The target is holo-[acyl-carrier-protein] synthase from Burkholderia lata.

Target sequence: MAIYGIGTDIAQVSRIAAVLERTGGRFAEKVLGPDELRVFHARRARSEARGIAFLATRFSAKEAFSKAIGLGMHWPMTWRALQTLNHPSGEPYVVASGELADWLAARGITARVTVSDERDYAVSFVVAETDAAPAPVSRTSS

Starting minibinder sequence: MEDMTDEELKQYIKDLVREAYEEHGKEFDEDDAEFIDALYELFIQQYDGNKERTYSHIFNIITQDLR

Folding the sequences together gives this model.
Amino acid sequence: MAIYGIGTDIAQVSRIAAVLERTGGRFAEKVLGPDELRVFHARRARSEARGIAFLATRFSAKEAFSKAIGLGMHWPMTWRALQTLNHPSGEPYVVASGELADWLAARGITARVTVSDERDYAVSFVVAETDAAPAPVSRTSS
Amino acid sequence: MEDMTDEELKQYIKDLVREAYEEHGKEFDEDDAEFIDALYELFIQQYDGNKERTYSHIFNIITQDLR
């Protein structure tokens, strides 16, 4: 396995809360994949703050992932195509779907994620690795 | 894009989204325009005024399901 790329992102929780409120929940529906959306609603039902924190962590994880794979938010990378879920242990992991999954498989890319949130911010860090034959590509994440 | 005002860029995004919707038989309405305005406020602040990133993020989030 070789490092394909890395990415990080930080999101301000209050901004996520604001756009969620202004859009009547539509923001979450467009950002979160189906399994993430189910978890979001469950967490939000127990505590508004925990729901918003969850959304902020997944927002930042999708951003971090997009940087790690070198695509940014350009097709086949889309918001809902990449989910961050938790094992029963609590350890987070990523799942890709559709054309994004095909794109990753063609390049032998797997990724690891970590997320953290504090009072005001959510932070994600993603490492993408590949077992494909080396054709190193220098990439600049913005 | 960086030479556009915020208002010019928001309108540019709405025009492009309307075109993409029409290509897929979907109607673009005032709720869609308001959604774009809300996303713009988020992303322009999130990316410290970077209009290209703001544009790409909004376009991706709105049109991702049209493919």

All structures here are computed, and each gain, loss or tie in binding is a prediction rather than a measurement.

## Mutant 1: positions 38 and 60

Binder A38 rests against target R22, while binder N60 hydrogen-bonds to the backbone of target M73 and M77. What follows from A to I at position 38 plus N to I at position 60?

Result: Predicted binding is essentially unchanged, so the starting design remains the incumbent, the best so far. I38 also reaches target T23. I60 loses the hydrogen bonds but touches target H74 and W75, so gains and losses may cancel.

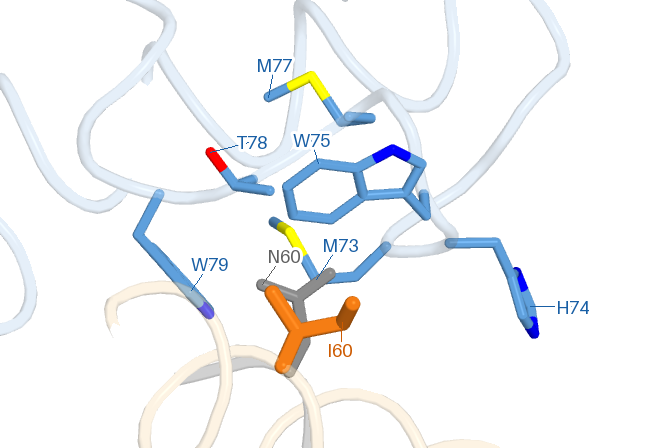
N to I at position 60 near target M73, H74, W75 and M77, with the old side chain gray, the new one orange and target residues blue. These views use one predicted model apiece and draw its polar contacts as dashes; the text goes by what most predictions agree on, which may be fewer bonds.

## Mutant 2: position 38

What about A to V at position 38 alone, on the binder's second helix beside target R22?

Result: The incumbent stays, with predicted binding about level. V38 adds contact with target V19 and T23, but binder E34 loses its salt bridge to R22. There seems to be room for extra bulk, with no net reward.

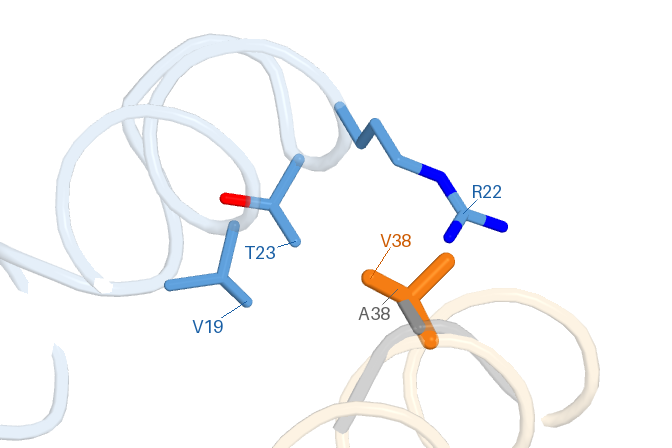
A to V at position 38, with target V19, R22 and T23.

## Mutant 3: positions 35 and 67

Binder F35 nestles among target T23, R26, F27 and K30, and the binder's last residue, R67, lies against target W75. How do F to Y at position 35 and R to E at position 67 fare together?

Result: Predicted binding is greatly reduced. Y35 loses R26 and F27, and E67 finds no lasting partner. The added hydroxyl may fit poorly in a snug site, though the pair leaves the blame unassigned.

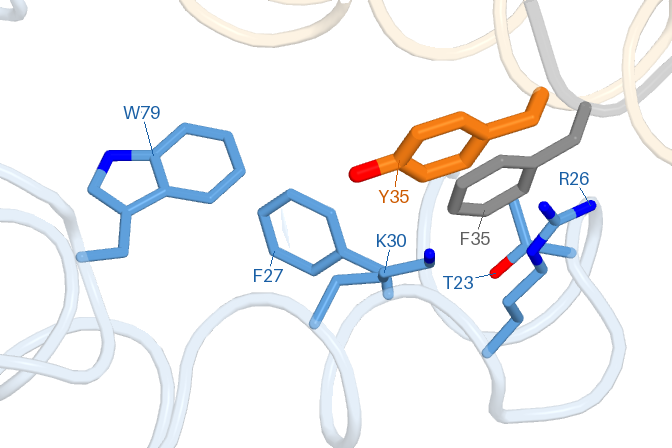
F to Y at position 35, with target T23, R26, F27 and K30.

## Mutant 4: position 61

On the binder's third helix, I61 touches target K30, V31 and W79. What does I to R at position 61 do?

Result: It sharply reduces predicted binding. R61 forms a salt bridge with target E63 and hydrogen bonds to S66 and M77, but leaves K30 and V31. Binder D32, Q46 and Y47 also lose polar contacts. Fitting a long, charged side chain into a hydrophobic spot probably costs more than its new bonds repay.

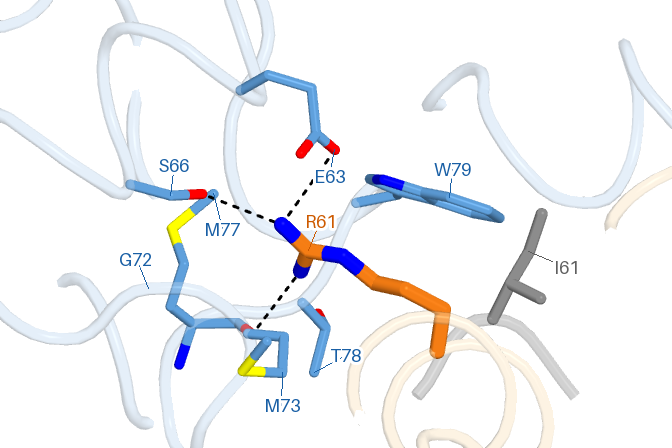
I to R at position 61, with target E63, S66, M77 and W79.

## Mutant 5: position 43

Binder F43 sits against the rings of target F59 and W79. How does F to L at position 43 compare?

Result: Predicted binding falls steeply. L43 keeps F59 but loses W79, and binder H57 and N60 each give up hydrogen bonding to a partner. Leucine is hydrophobic too, but apparently cannot span this site as an aromatic ring does.

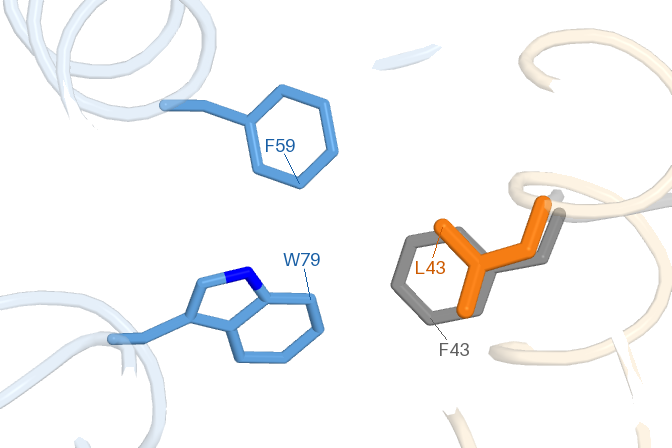
F to L at position 43, with target F59 and W79.

## Mutant 6: position 57

Binder H57 hydrogen-bonds to target E63 and touches M73 and W79. What comes of H to N at position 57?

Result: Predicted binding is improved, and this mutant becomes the incumbent. N57 keeps M73 and W79 but lets go of E63, while binder Q46 gains contact with target F59. A smaller side chain may let the helices settle better, though the contacts offer no clear explanation.

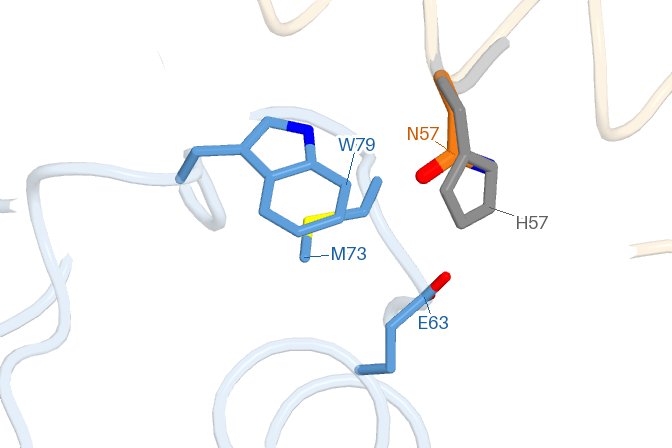
H to N at position 57, with target E63, M73 and W79.

## Mutant 7: position 65

In the binder's tail, D65 forms salt bridges with target K30 and R80. What is the effect of D to N at position 65?

Result: The reduction in predicted binding is large. N65 loses both bridges and only grazes R80. Since the two side chains are nearly the same shape, the negative charge is very likely what matters.

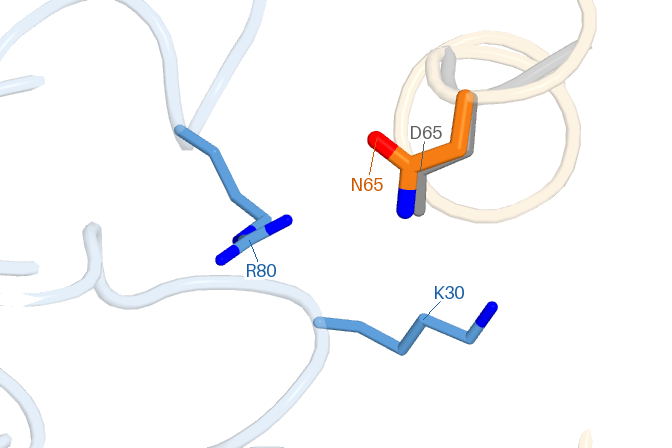
D to N at position 65, with target K30 and R80.

## Mutant 8: position 67

In the current incumbent, binder R67 has no consistent partner on the target. Does R to M at position 67 make a difference?

Result: Predicted binding holds steady, and the mutation is not kept. M67 lies against target W75, but a contact from a presumably mobile chain end seems to be worth little.

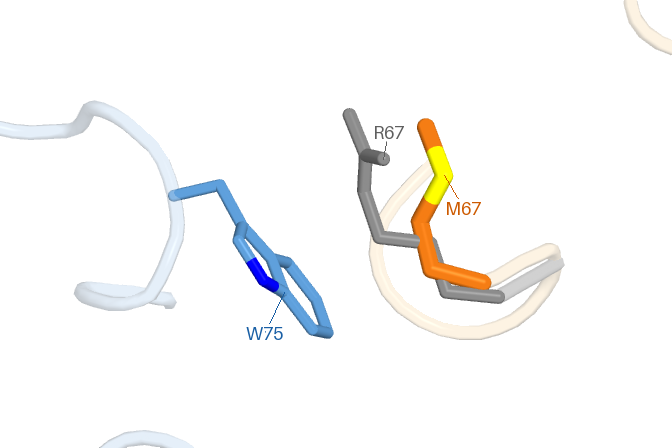
R to M at position 67, with target W75.

## Mutant 9: position 31

Binder D31 only brushes target R26. How does D to S at position 31 play out?

Result: There is no real change in predicted binding, so D31 stays. S31 brushes R26 too, suggesting that this charge is too peripheral to count.

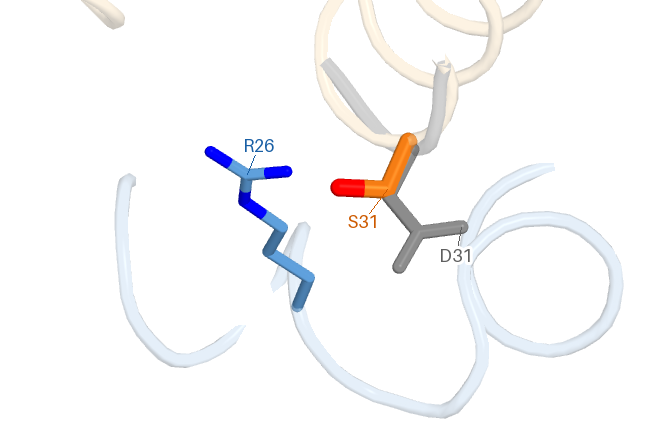
D to S at position 31, with target R26.

## Mutant 10: position 67

Binder R67 still lacks a stable target contact. What about R to H at position 67?

Result: Predicted binding is again about the same, and R67 stays. Like methionine, histidine meets target W75 without evident benefit.

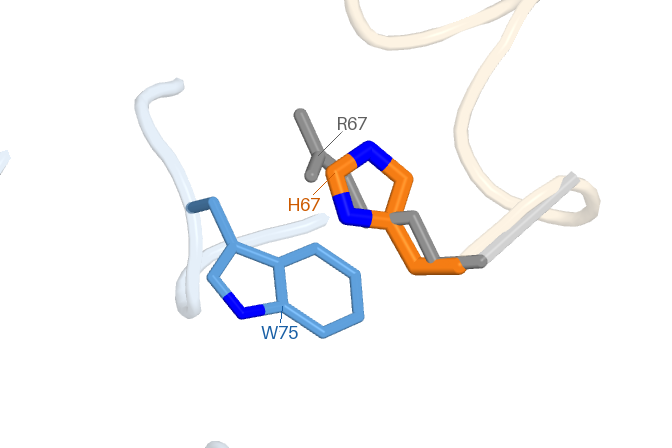
R to H at position 67, with target W75.

## Mutant 11: position 43

Binder F43 spans target F59 and W79. What happens with F to D at position 43?

Result: Predicted binding is heavily reduced. D43 touches W79 but not F59, and binder Q46 loses its hydrogen bond to the backbone of target I10. As with leucine, only part of the site is covered, and burying a charge probably adds a penalty.

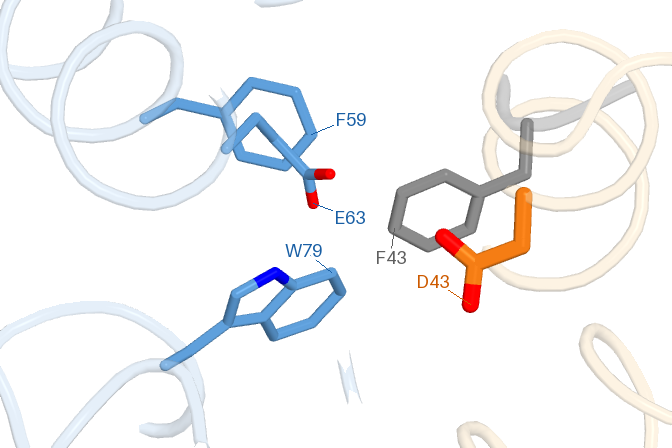
F to D at position 43, with target F59, E63 and W79.

## Mutant 12: position 37

Binder D37 makes glancing contact with target R22. What does D to E at position 37 bring?

Result: Predicted binding is preserved, and so is the incumbent. Despite its longer reach, E37 still only skims R22.

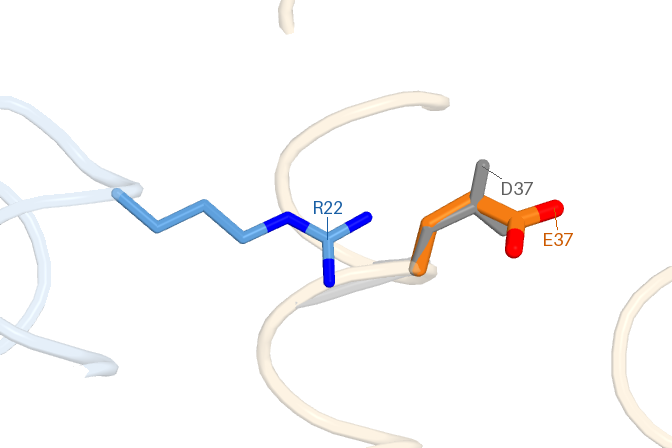
D to E at position 37, with target R22.

## Mutant 13: position 38

Binder A38 leans on target R22. How does A to G at position 38 fare?

Result: Predicted binding is reduced. G38 hardly reaches target V19 or R22, and glycine tends to destabilize helices. Given the tie with valine, this position seems to need at least a methyl group.

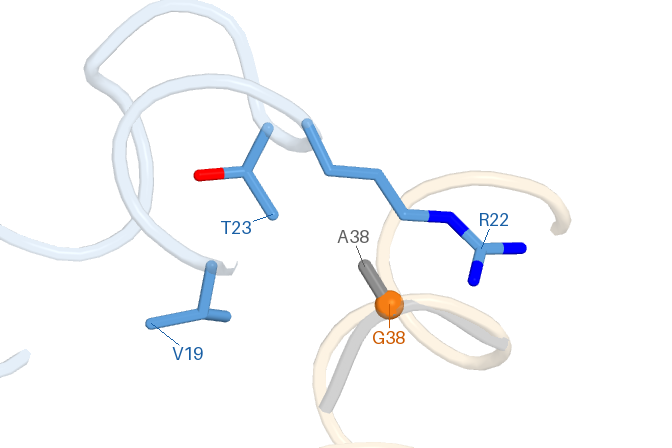
A to G at position 38, with target V19, R22 and T23.

## Mutant 14: position 39

Binder L39 presses against target F27. What follows from L to E at position 39?

Result: Predicted binding drops a long way. E39 still touches F27, so lost contact is not the explanation. The likelier cost is stripping water from a carboxylate to place it against a nonpolar ring.

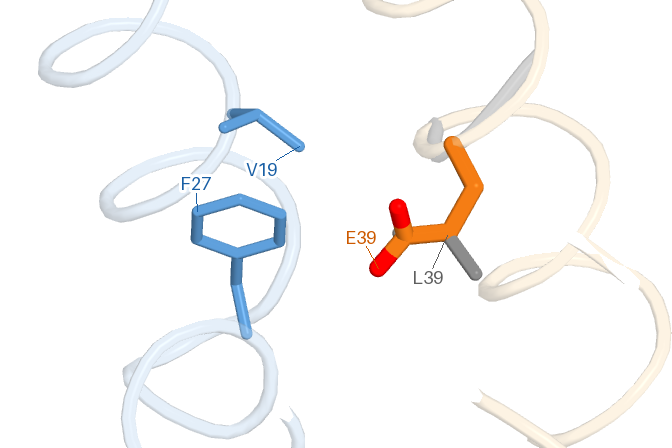
L to E at position 39, with target V19 and F27.

## Mutant 15: positions 45 and 53

Binder Q45 hydrogen-bonds to target R15, and binder R53 sits near the similarly charged target K67. What do Q to K at position 45 and R to G at position 53 do together?

Result: They leave predicted binding about level, and neither is kept. K45 touches R15 without the hydrogen bond, and G53 has no regular target contact. Relief of repulsion may offset the lost bond, or both positions may matter little.

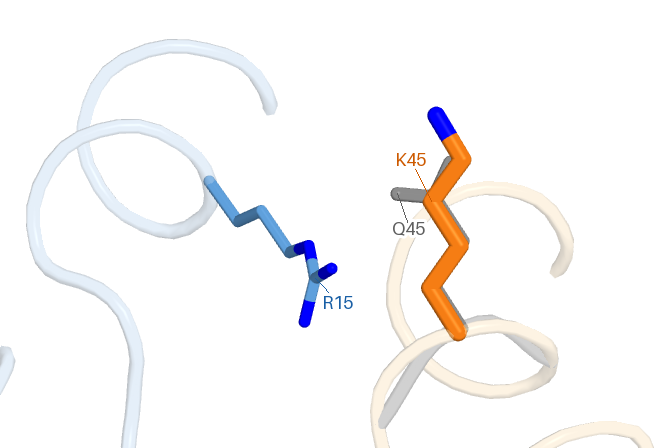
Q to K at position 45, with target R15.

## Mutant 16: positions 42 and 57

Binder L42 contacts target R15, V19, F27 and F59, while binder N57 touches target M73 and W79. How do L to F at position 42 and N to D at position 57 turn out?

Result: Predicted binding is improved, making this the new incumbent. F42 keeps leucine's partners and adds target I16, and binder F43 now reaches target F27. D57 gains a backbone hydrogen bond with W79, although its charge lies near that of target E63. Fuller hydrophobic packing is a plausible cause, but neither mutation can be credited alone.

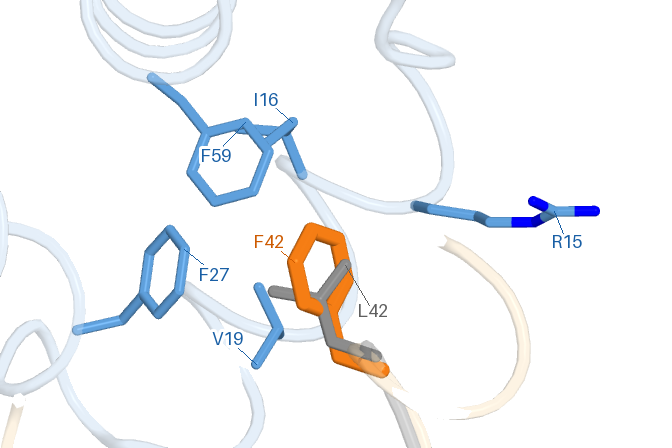
L to F at position 42, with target R15, I16, V19, F27 and F59.

## Mutant 17: positions 47 and 60

Binder Y47 hydrogen-bonds to target E63, and binder N60 to the backbone of target M73 and M77. What comes of Y to N at position 47 with N to T at position 60?

Result: Predicted binding scarcely moves, and the incumbent stands. N47 nearly loses touch with E63, while T60 keeps the M73 bond and contact with target T78 and W79. The bonds to E63 and M77 appear dispensable here.

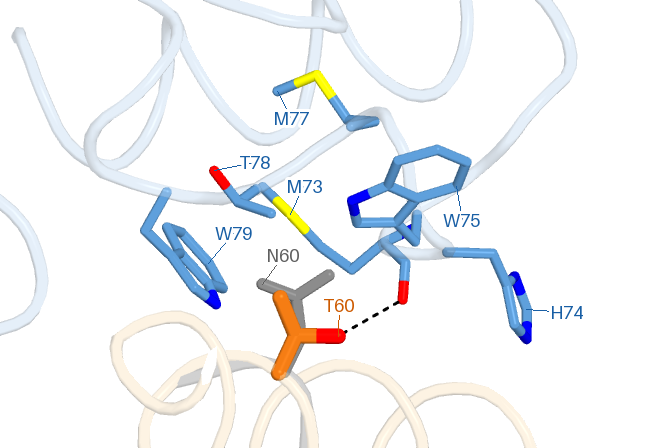
N to T at position 60, with target M73, M77, T78 and W79.

## Mutant 18: positions 61 and 64

Binder I61 touches target K30 and W79, and binder Q64 hydrogen-bonds to the backbone of target K30, W79 and R80. What about I to P at position 61 with Q to D at position 64?

Result: Predicted binding is much reduced. P61 retains only W79, and D64 lies against target W75 and T78 without those hydrogen bonds. Proline may distort the helix, and aspartate lacks glutamine's reach and donor group, so either could be responsible.

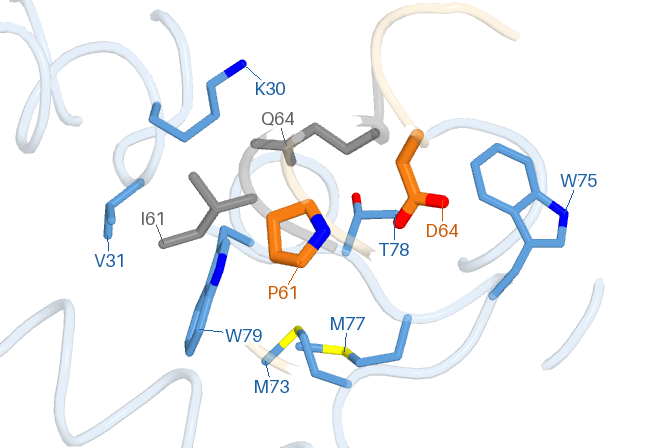
I to P at position 61 and Q to D at position 64, with target K30, V31, W75, T78 and W79.

## What the target wants

The best design is mutant 16, which carries L to F at position 42 and H to D at position 57, by way of N. Its modelled interface is confident, and its predicted binding is improved over the start.

Final sequence: MEDMTDEELKQYIKDLVREAYEEHGKEFDEDDAEFIDALYEFFIQQYDGNKERTYSDIFNIITQDLR

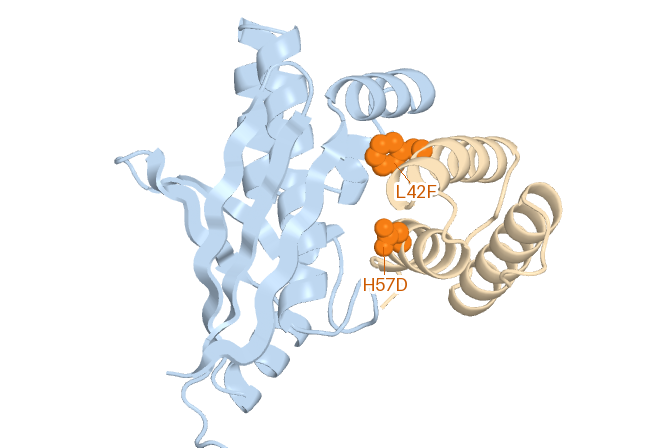
The final complex, with the target pale blue, the binder pale orange and side chains that differ from the start as orange spheres.

The predictions favor a hydrophobic face on the binder's second helix, covering target V19, F27, F59 and W79. That means an aromatic ring at binder position 43, a nonpolar residue at 39, and alanine or valine at 38. Phenylalanine also looks suitable at 35 and 42, though that evidence comes from paired mutations.

Further along the binder, they favor isoleucine at 61 and a negative charge at 65 to meet target K30 and R80. A compact polar residue suits 57, and Q64 is probably worth keeping for its bonds to the target backbone. Binder positions 31, 37 and 67 tolerate the single mutations tried, and 45, 47, 53 and 60 appear flexible in pairs.

The predictions argue against charges at binder positions 39, 43 and 61, glycine at 38, a smaller side chain at 43 and a neutral one at 65. An extra contact alone is no promise of better predicted binding, especially if it disturbs the hydrophobic center.